# Fitting a nanobody to a STAS/SEC14 domain

How does a binder hold a surface where greasy, polar and charged side chains sit side by side? Covering hydrocarbon pays, but stripping water from a polar group costs energy unless a partner replaces it. That is the problem posed by this patch of strands and loops on a STAS/SEC14 domain-containing protein from Flammeovirga.

The target: MNKIYTCNAAVIDVTDFPIVTMTCLSENPTHQDIIEFKALKEKVFDKFDTPFVVIDDSSNIKWISSSARAEYGRLLNEHDKRYQNLLRAYFIVAPNKLMKVILNTMNKIFKREIRQYVYDDIDMARSFAELDSEVIKSISNVS

The starting nanobody: DVQLQASGGGSVQAGGSLRLSCVASQNLATINLVGWYRQVPGSQRERVALIYKTFIDYAGSVEGRFTISRDNAKNSIYLQMNNLKPEDSAVYYCRAFKGGSYWGQGTQVTVSS

Modelled complex:
């Protein structure tokens, strides 16, 4: 059950479930890019029926306009509610200091129901996602 | 930092073929996501082909005509372009993702009718 899904601005990789990796392909995702990504994420994530974690690789992003940022905030708020029963945490790659400020600002504006952790590089994010996924695997093996 | 050097562009008549090469300065084997993009003057870069791990995706306009590949031993990414059309004329850029996005300098492809 190895699956990789794409839209214009994103790749969603579920081959290592319960670790799901999302990668942004755009340096400046537009409002339309976020609408497309939301649809792809829902198509993929709505199929899951066991707990999982997400690596969210935003390391390619250099800038997000205010309108795209507002739409992304609405997406995160909606998806926190939609997936909080199964999605344990986001492990976010955001080496850009501006992206860290944007993420912190969004977190103060919108209450987050799903834990998020921010890292400078993908290797750190993956290491911590792998630790959390080991807890998930140990739970799923209990009959 | 990853430095990418693209080559292999040139002029060809419609129906012809070209093979683009892109050599990376660092170990390409550690990079899961690479691709080729193209740009005509006045437009944004558009994705032509992508490799993510073993998954390969093509833009609809080139599917069946172009083939992306990589050779990790040579630190190289390739784009084989067959049955070229005038609308394929563009500057072609290779791309690699490693803690951000790295781009080659581009190589011009010109297809005459």
């Amino acid at each position: 059950m190895n699956k990789i899904y794409t839209c214009n601005a994103a790749v969603i990789d579920v081959t290592d479930f319960p670790i799901v990796t999302m990668t942004c392909l755009s340096e400046n995702p537009t409002h339309q890019d976020i609408i497309e990504f939301k649809a792809l994420k829902e198509k993929v994530f709505d199929k899951f029926d066991t707990p999982f974690v997400v690596i969210d690789d935003s390391s390619n992003i250099k800038w997000i306009s205010s309108s795209a940022r507002a739409e992304y905030g609405r997406l995160l708020n909606e998806h926190d509610k939609r997936y909080q029963n199964l999605l344990r945490a986001y492990f976010i790659v955001a080496p850009n200091k501006l992206m860290k400020v944007i993420l912190n600002t969004m977190n103060k504006i919108f209450k987050r129901e799903i834990r998020q952790y921010v890292y400078d590089d993908i290797d750190m994010a993956r290491s911590f996602a792998e630790l959390d996924s080991e807890v998930i695997k140990s739970i799923s093996n209990v009959s | 930092d990853v430095q990418l050097q693209a080559s292999g562009g040139g002029s060809v008549q419609a129906g012809g073929s070209l093979r683009l090469s892109c050599v990376a300065s660092q170990n390409l084997a550690t990079i899961n996501l690479v691709g080729w993009y193209r740009q005509v003057p006045g437009s944004q870069r558009e994705r032509v082909a992508l490799i993510y791990k073993t998954f390969i995706d093509y833009a609809g306009s080139v599917e069946g005509r172009f083939t992306i590949s990589r050779d990790n031993a040579k630190n190289s990414i390739y784009l084989q372009m067959n049955n070229l059309k005038p609308e394929d004329s563009a500057v072609y850029y290779c791309r690699a993702f490693k803690g951000g996005s790295y781009w080659g300098q581009g190589t011009q492809v010109t297809v005459s009718s």

Numbering runs sequentially along each chain, without an antibody scheme. Every structure and binding effect here is computed rather than measured. Each candidate is made from, and compared with, the best so far, called the working design.

## L50V/R95F/G99N

Does L50V/R95F/G99N gain or lose affinity?

Prediction: It loses a great deal.

In the starting binder, CDR3 Arg95 hydrogen-bonds to the target's Asn60 and Leu25 backbone, which phenylalanine's side chain cannot do. CDR2 Leu50 only grazes target Val11 and Leu25, and CDR3 Gly99 grazes target Ser59. The candidate has no reliable docked position, and no single swap can be blamed.

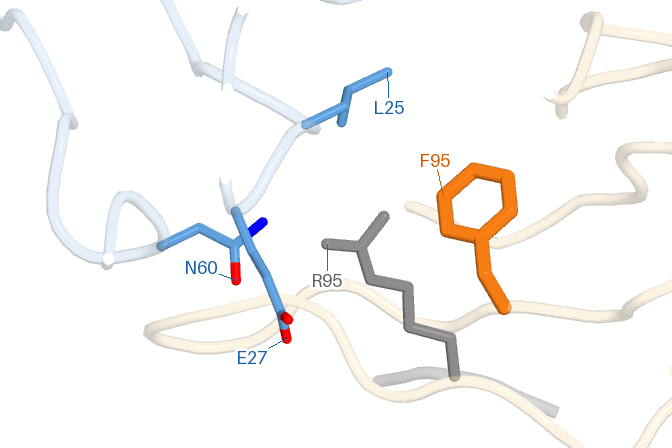
R95F near target Leu25, Glu27 and Asn60, with the old side chain gray, the new one orange and target residues blue. In every panel, a dashed line is a polar contact in that particular model; the text goes by what most predictions agree on, which may be fewer bonds.

## F55E

Is F55E positive, negative or null for affinity?

Prediction: Strongly negative, most likely.

The binder's Phe55, in CDR2, rests against Ile4 and Thr6 on a target strand. Glutamate replaces that ring with a charge, and the modelled complex becomes uncertain. Plausibly, nothing in this version of the loop makes up for the lost nonpolar cover.

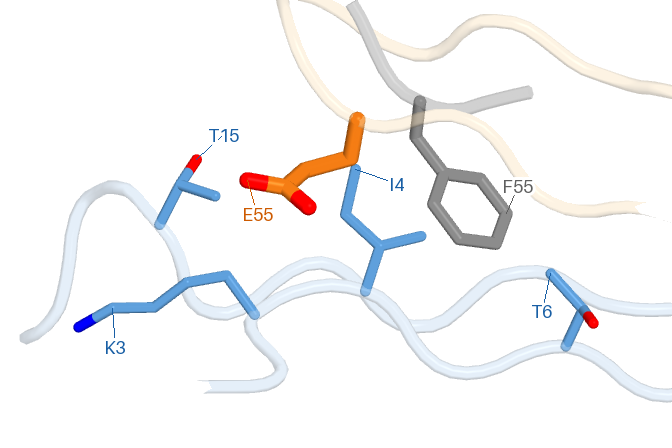
F55E beside target Lys3, Ile4, Thr6 and Thr15.

## K53N/G99V/S101H

Is the binder weaker or stronger with K53N/G99V/S101H?

Prediction: Much weaker.

The binder's CDR2 Lys53 forms a salt bridge with target Asp13, and its CDR3 Ser101 hydrogen-bonds to target Asn60 through both backbone and side chain. The swaps remove the charge and add bulk at 99 and 101. No convincing complex emerges; crowding in CDR3 is one possible cause among several.

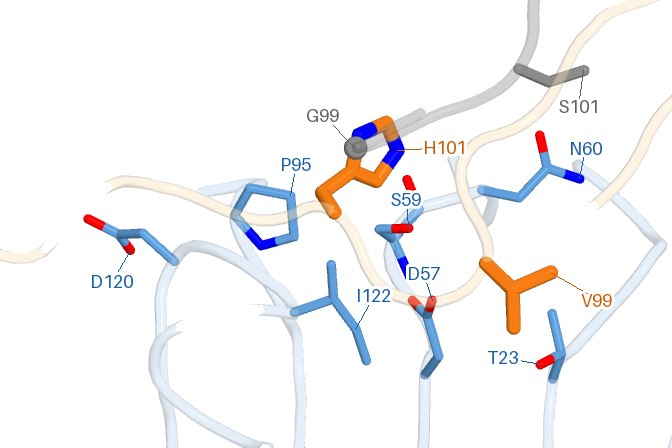
S101H and G99V laid onto the earlier design's pose, near target Thr23, Ser59 and Asn60.

## L33E/R95K/S101A

What does L33E/R95K/S101A do to binding?

Prediction: It is very unfavourable, and binding suffers badly.

The binder's CDR1 Leu33 lies against target Leu25, a greasy neighbour that should suit glutamate poorly. Lysine keeps Arg95's charge but not its hydrogen-bonding geometry, and alanine lacks the hydroxyl that Ser101 offers target Asn60. With all these changes together, the binder finds no dependable placement.

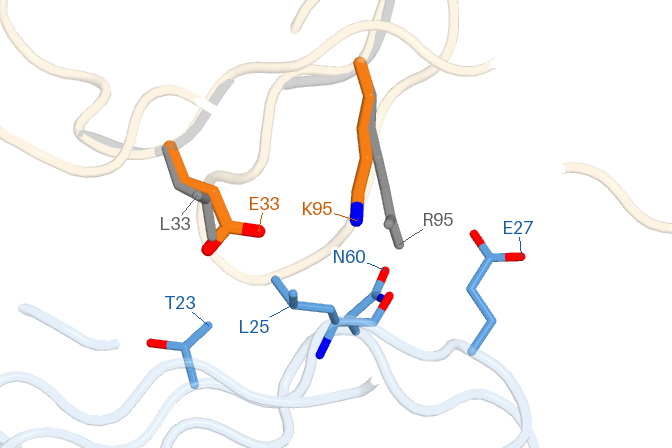
L33E and R95K laid onto the earlier design's pose, near target Thr23, Leu25, Glu27 and Asn60.

## F55E/D57V/G100K

Is F55E/D57V/G100K going to bind the target worse?

Prediction: Yes, far worse.

Besides losing Phe55's ring, the binder trades CDR2 Asp57, which brushes target Thr6, for valine. In CDR3, Gly100 makes a backbone hydrogen bond to target Ser59, and lysine may not allow the same backbone shape. The docking is too uncertain to reveal new contacts, so we keep the starting design.

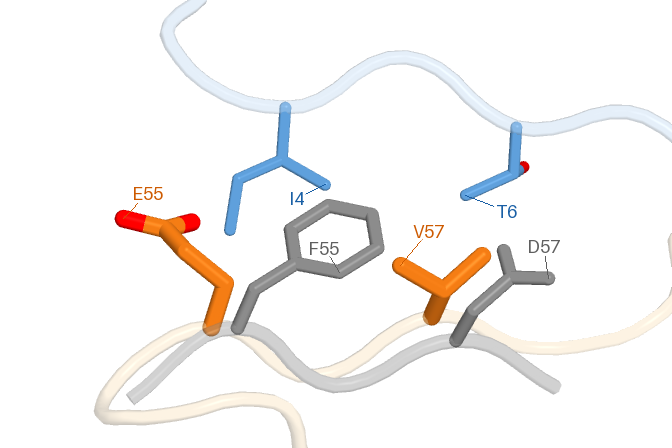
F55E and D57V beside target Ile4 and Thr6.

## F55E/I56P/D57T

Does affinity rise or fall with F55E/I56P/D57T?

Prediction: It rises.

The binder's Glu55 only skims target Asn2 and Ile4, but Thr57 now settles against target Thr6, which aspartate hardly reached. Position 56 makes no lasting contact before or after, so proline may act by shaping CDR2. Binder Leu50 takes over from Leu33 against target Leu25, and framework Arg47 shifts its hydrogen bond from the backbone of target Asn8 to the side chain.

Since F55E alone is predicted to do harm, its companions evidently matter, though we cannot separate them. All three swaps enter the working design.

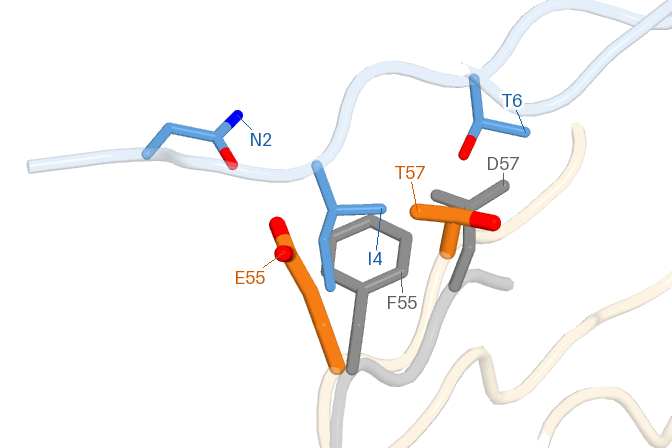
F55E and D57T beside target Asn2, Ile4 and Thr6.

## Y52M

Should we rate Y52M positive, negative or null for affinity?

Prediction: Negative, most likely.

The binder's CDR2 Tyr52 covers target Ile4, Val11 and Asp13 and hydrogen-bonds to that aspartate. Methionine keeps Ile4 and Asp13 but loses Val11 and the hydrogen bond. Binder Lys53's salt bridge to Asp13 also goes, as do hydrogen bonds from framework Arg47 and Trp103 to target Asn8 and Glu27. Tyrosine seems to support this particular polar network, and it stays.

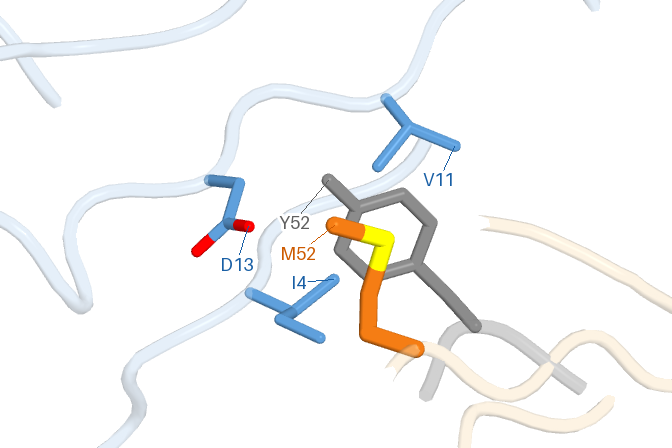
Y52M against target Ile4, Val11 and Asp13.

## K53H/E55F/T57N

Weaker or stronger: the binder with K53H/E55F/T57N?

Prediction: Weaker, by a wide margin.

The binder's Lys53 touches target Ile4 and pairs with Asp13, while histidine is shorter and mostly neutral. Asparagine lacks the branched shape that Thr57 sets against target Thr6. Restoring phenylalanine in place of the lightly engaged Glu55 does not rescue the combination, which has no credible bound arrangement.

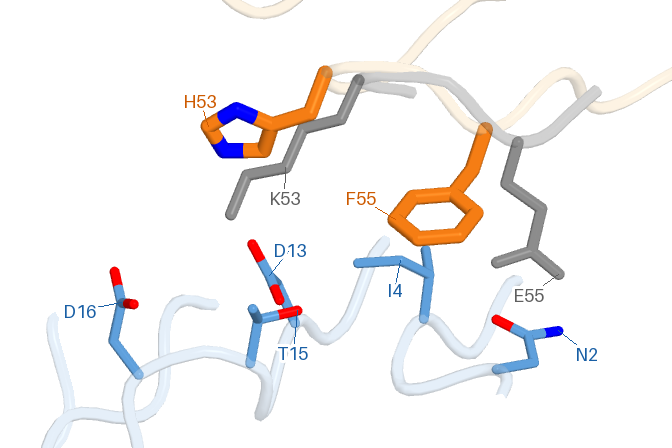
K53H and E55F near target Asn2, Ile4, Asp13, Thr15 and Asp16.

## F97Y

How would we characterise the effect of F97Y on binding?

Prediction: Sharply unfavourable.

The binder's CDR3 Phe97 nestles against target Leu25 and Asn60. Tyrosine adds just a hydroxyl, yet the complex can no longer be modelled with confidence. The likely inference is that this spot lacks either room or a partner for a polar tip.

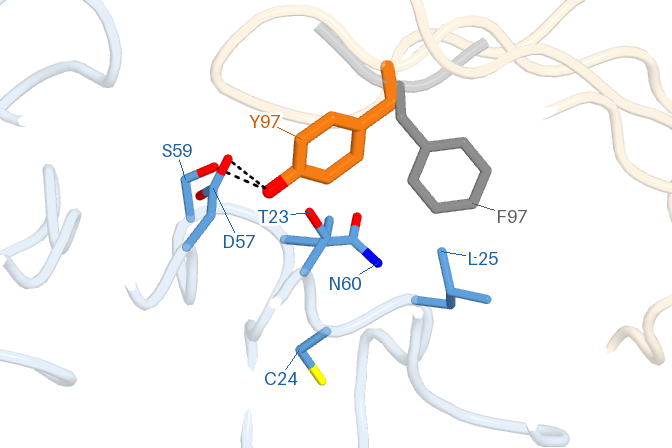
F97Y near target Thr23, Cys24, Leu25, Ser59 and Asn60.

## N32R

Will N32R make the binder hold the target less well?

Prediction: No, it binds better.

The binder's Asn32, in CDR1, has no persistent target contact. Arginine reaches farther but only brushes target Thr21 and Ile122, too little to explain the gain. Attraction to the target's acidic residues may help. Arg32 joins the working design.

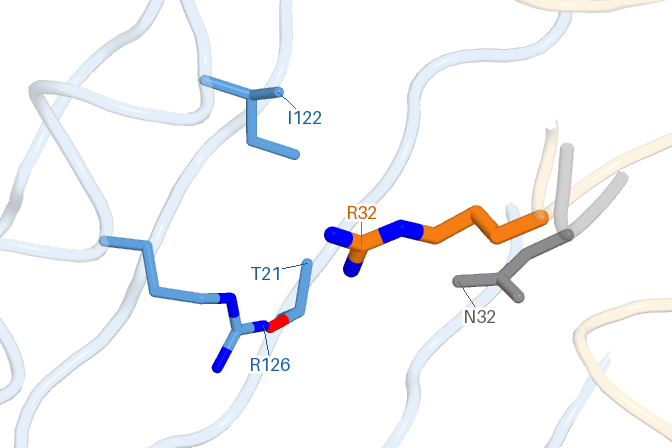
N32R near target Thr21, Ile122 and Arg126.

## Y52M with Arg32 present

Does Y52M gain or lose affinity in this background?

Prediction: It loses heavily.

Methionine again gives up target Val11 and the hydrogen bond to Asp13. Binder Lys53 loses its links to target Asp13 and Thr15, and Arg47 its bond to Asn8. Binder Arg32 picks up a salt bridge with target Asp16 and a contact with Arg126, apparently too little compensation. We keep Tyr52.

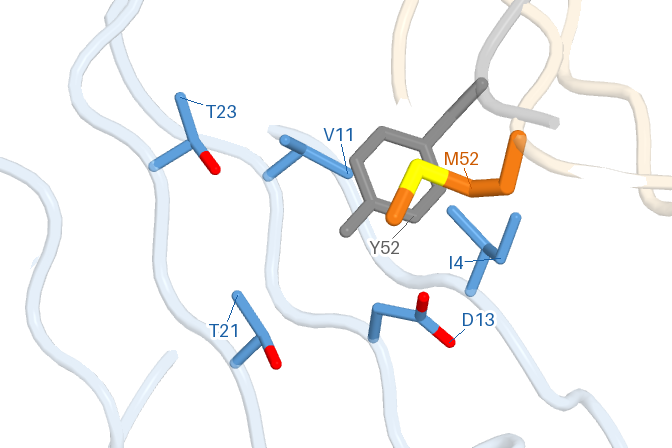
Y52M among target Ile4, Val11, Asp13, Thr21 and Thr23.

## E55Y

Is E55Y a positive, negative or null swap for affinity?

Prediction: Very negative, most likely.

The binder's Glu55 by now leans on target Ile4. Tyrosine keeps that contact and adds Thr15, so the contacts do not explain the drop. Perhaps the remodelled loop benefits from an acid near target Lys3. Glu55 remains.

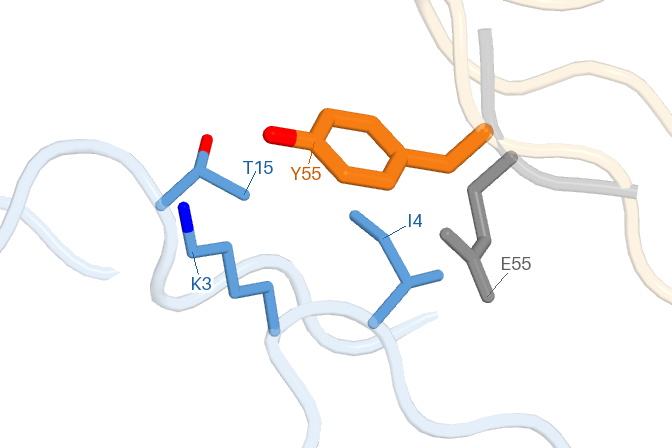
E55Y beside target Lys3, Ile4 and Thr15.

## Y52M/K53N/R95F

Does Y52M/K53N/R95F make a weaker or a stronger binder?

Prediction: Stronger.

The binder shifts on the target. Met52 now spans target Ile4, Val11 and Asp13, though without tyrosine's hydrogen bond. Asn53 lets go, surrendering lysine's salt bridges to target Asp13 and Asp16 and its bond to Thr15. Phe95 merely grazes target Leu25, where arginine hydrogen-bonded to that backbone and to Asn60.

In exchange, binder Arg32 takes over the salt bridge with Asp13, and Leu33 meets Val11 and Leu25. Binder Leu50 leaves Leu25, and hydrogen bonds from Arg47 to target Asn8 and Gly100 to target Ser59 disappear.

Each of these swaps has appeared in a losing candidate. Together, with Arg32 available, they seem to permit a different fit, and all three are carried forward.

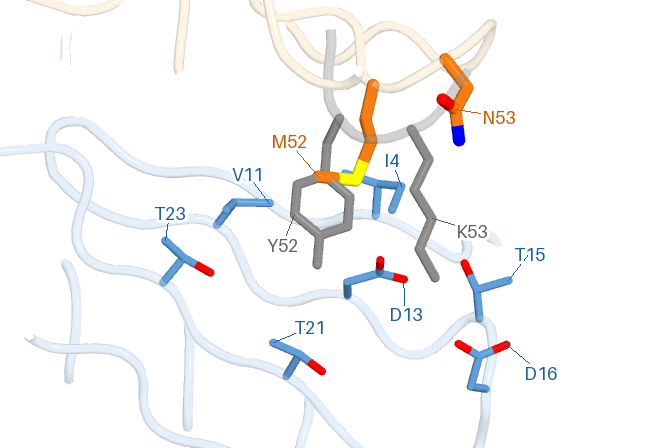
Y52M and K53N near target Ile4, Val11, Asp13, Thr15 and Asp16.

## L33V

What is the effect of L33V on binding?

Prediction: Neutral; binding is about unaltered.

The binder's Leu33 reaches target Val11 and Leu25, whereas the shorter valine just skims Leu25, and Arg32's salt bridge to target Asp13 is lost. The contacts do not explain why this costs so little. With no gain, Leu33 stays.

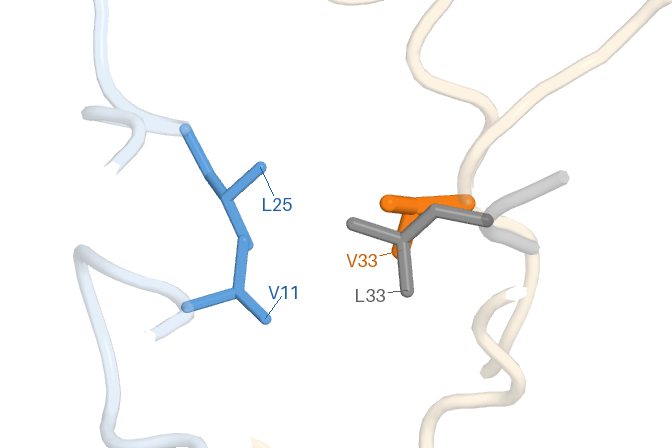
L33V beside target Val11 and Leu25.

## T57V/F97I/G100Y

Is T57V/F97I/G100Y going to bind worse?

Prediction: Yes, much worse.

The binder's Thr57 sits against target Ile4 and Thr6 and hydrogen-bonds to the latter; valine has the shape but no hydroxyl. Isoleucine lacks the flat ring that Phe97 spreads over target Thr23, Leu25 and Asn60. Tyrosine adds bulk where Gly100 lightly touches Asn60. No trustworthy pose results, and any of the swaps could be responsible.

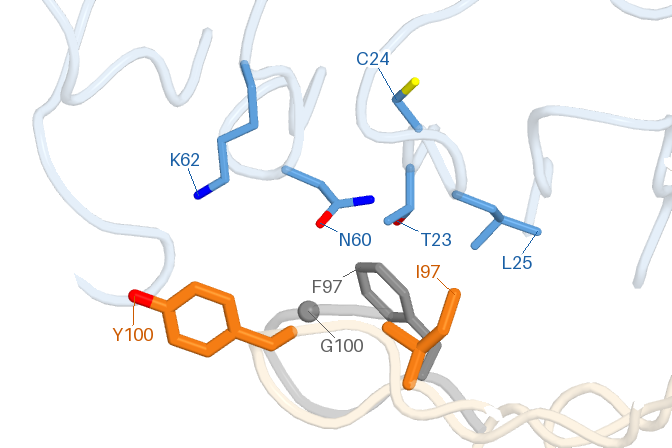
F97I and G100Y laid onto the earlier design's pose, near target Thr23, Leu25, Asn60 and Lys62.

## What this target wants

The best design overall carries N32R/Y52M/K53N/F55E/I56P/D57T/R95F. It is predicted to bind far better than the start, with a confidently modelled interface.

Its sequence: DVQLQASGGGSVQAGGSLRLSCVASQNLATIRLVGWYRQVPGSQRERVALIMNTEPTYAGSVEGRFTISRDNAKNSIYLQMNNLKPEDSAVYYCFAFKGGSYWGQGTQVTVSS

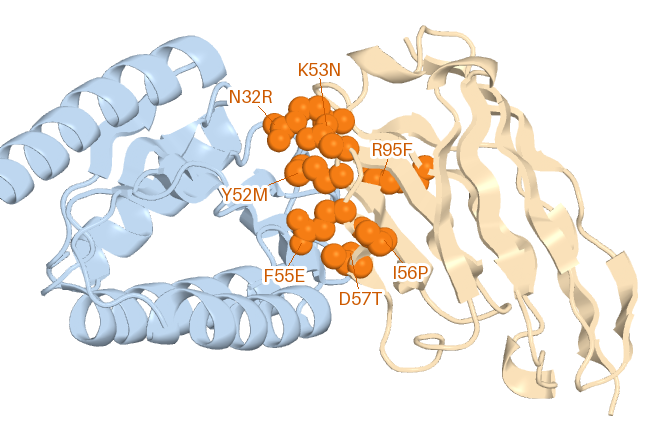
The final complex, with the target pale blue, the binder pale orange and side chains that differ from the start as orange spheres.

The predictions favor nonpolar cover for target Ile4, Val11 and Leu25, supplied by binder Met52, Leu33 and Phe97, although valine is tolerated at 33. Target Asp13 has a positive partner in every working design, finally Arg32. Along the target's first strand, they favor Glu55, Pro56 and Thr57 as a set, with Glu55 hydrogen-bonding to the backbone of Lys3 and Ile4, and Thr57 to Thr6.

Polar contacts complete the modelled interface. The binder's small Ser101 bonds to target Asn60 and the Leu25 backbone. In the framework, Tyr37, Arg45 and Arg47 engage target Asn8, Arg47 also holds Thr6 and Cys7, and Gln44 reaches Thr30 and Asp33.

The predictions disfavor tyrosine at binder positions 97 and 55 and, less certainly, since those swaps came in groups, replacing the CDR3 glycines. They also warn against splitting swaps that work together: Met52 is favored only alongside Asn53 and Phe95, and Glu55 only with its remodelled neighbours.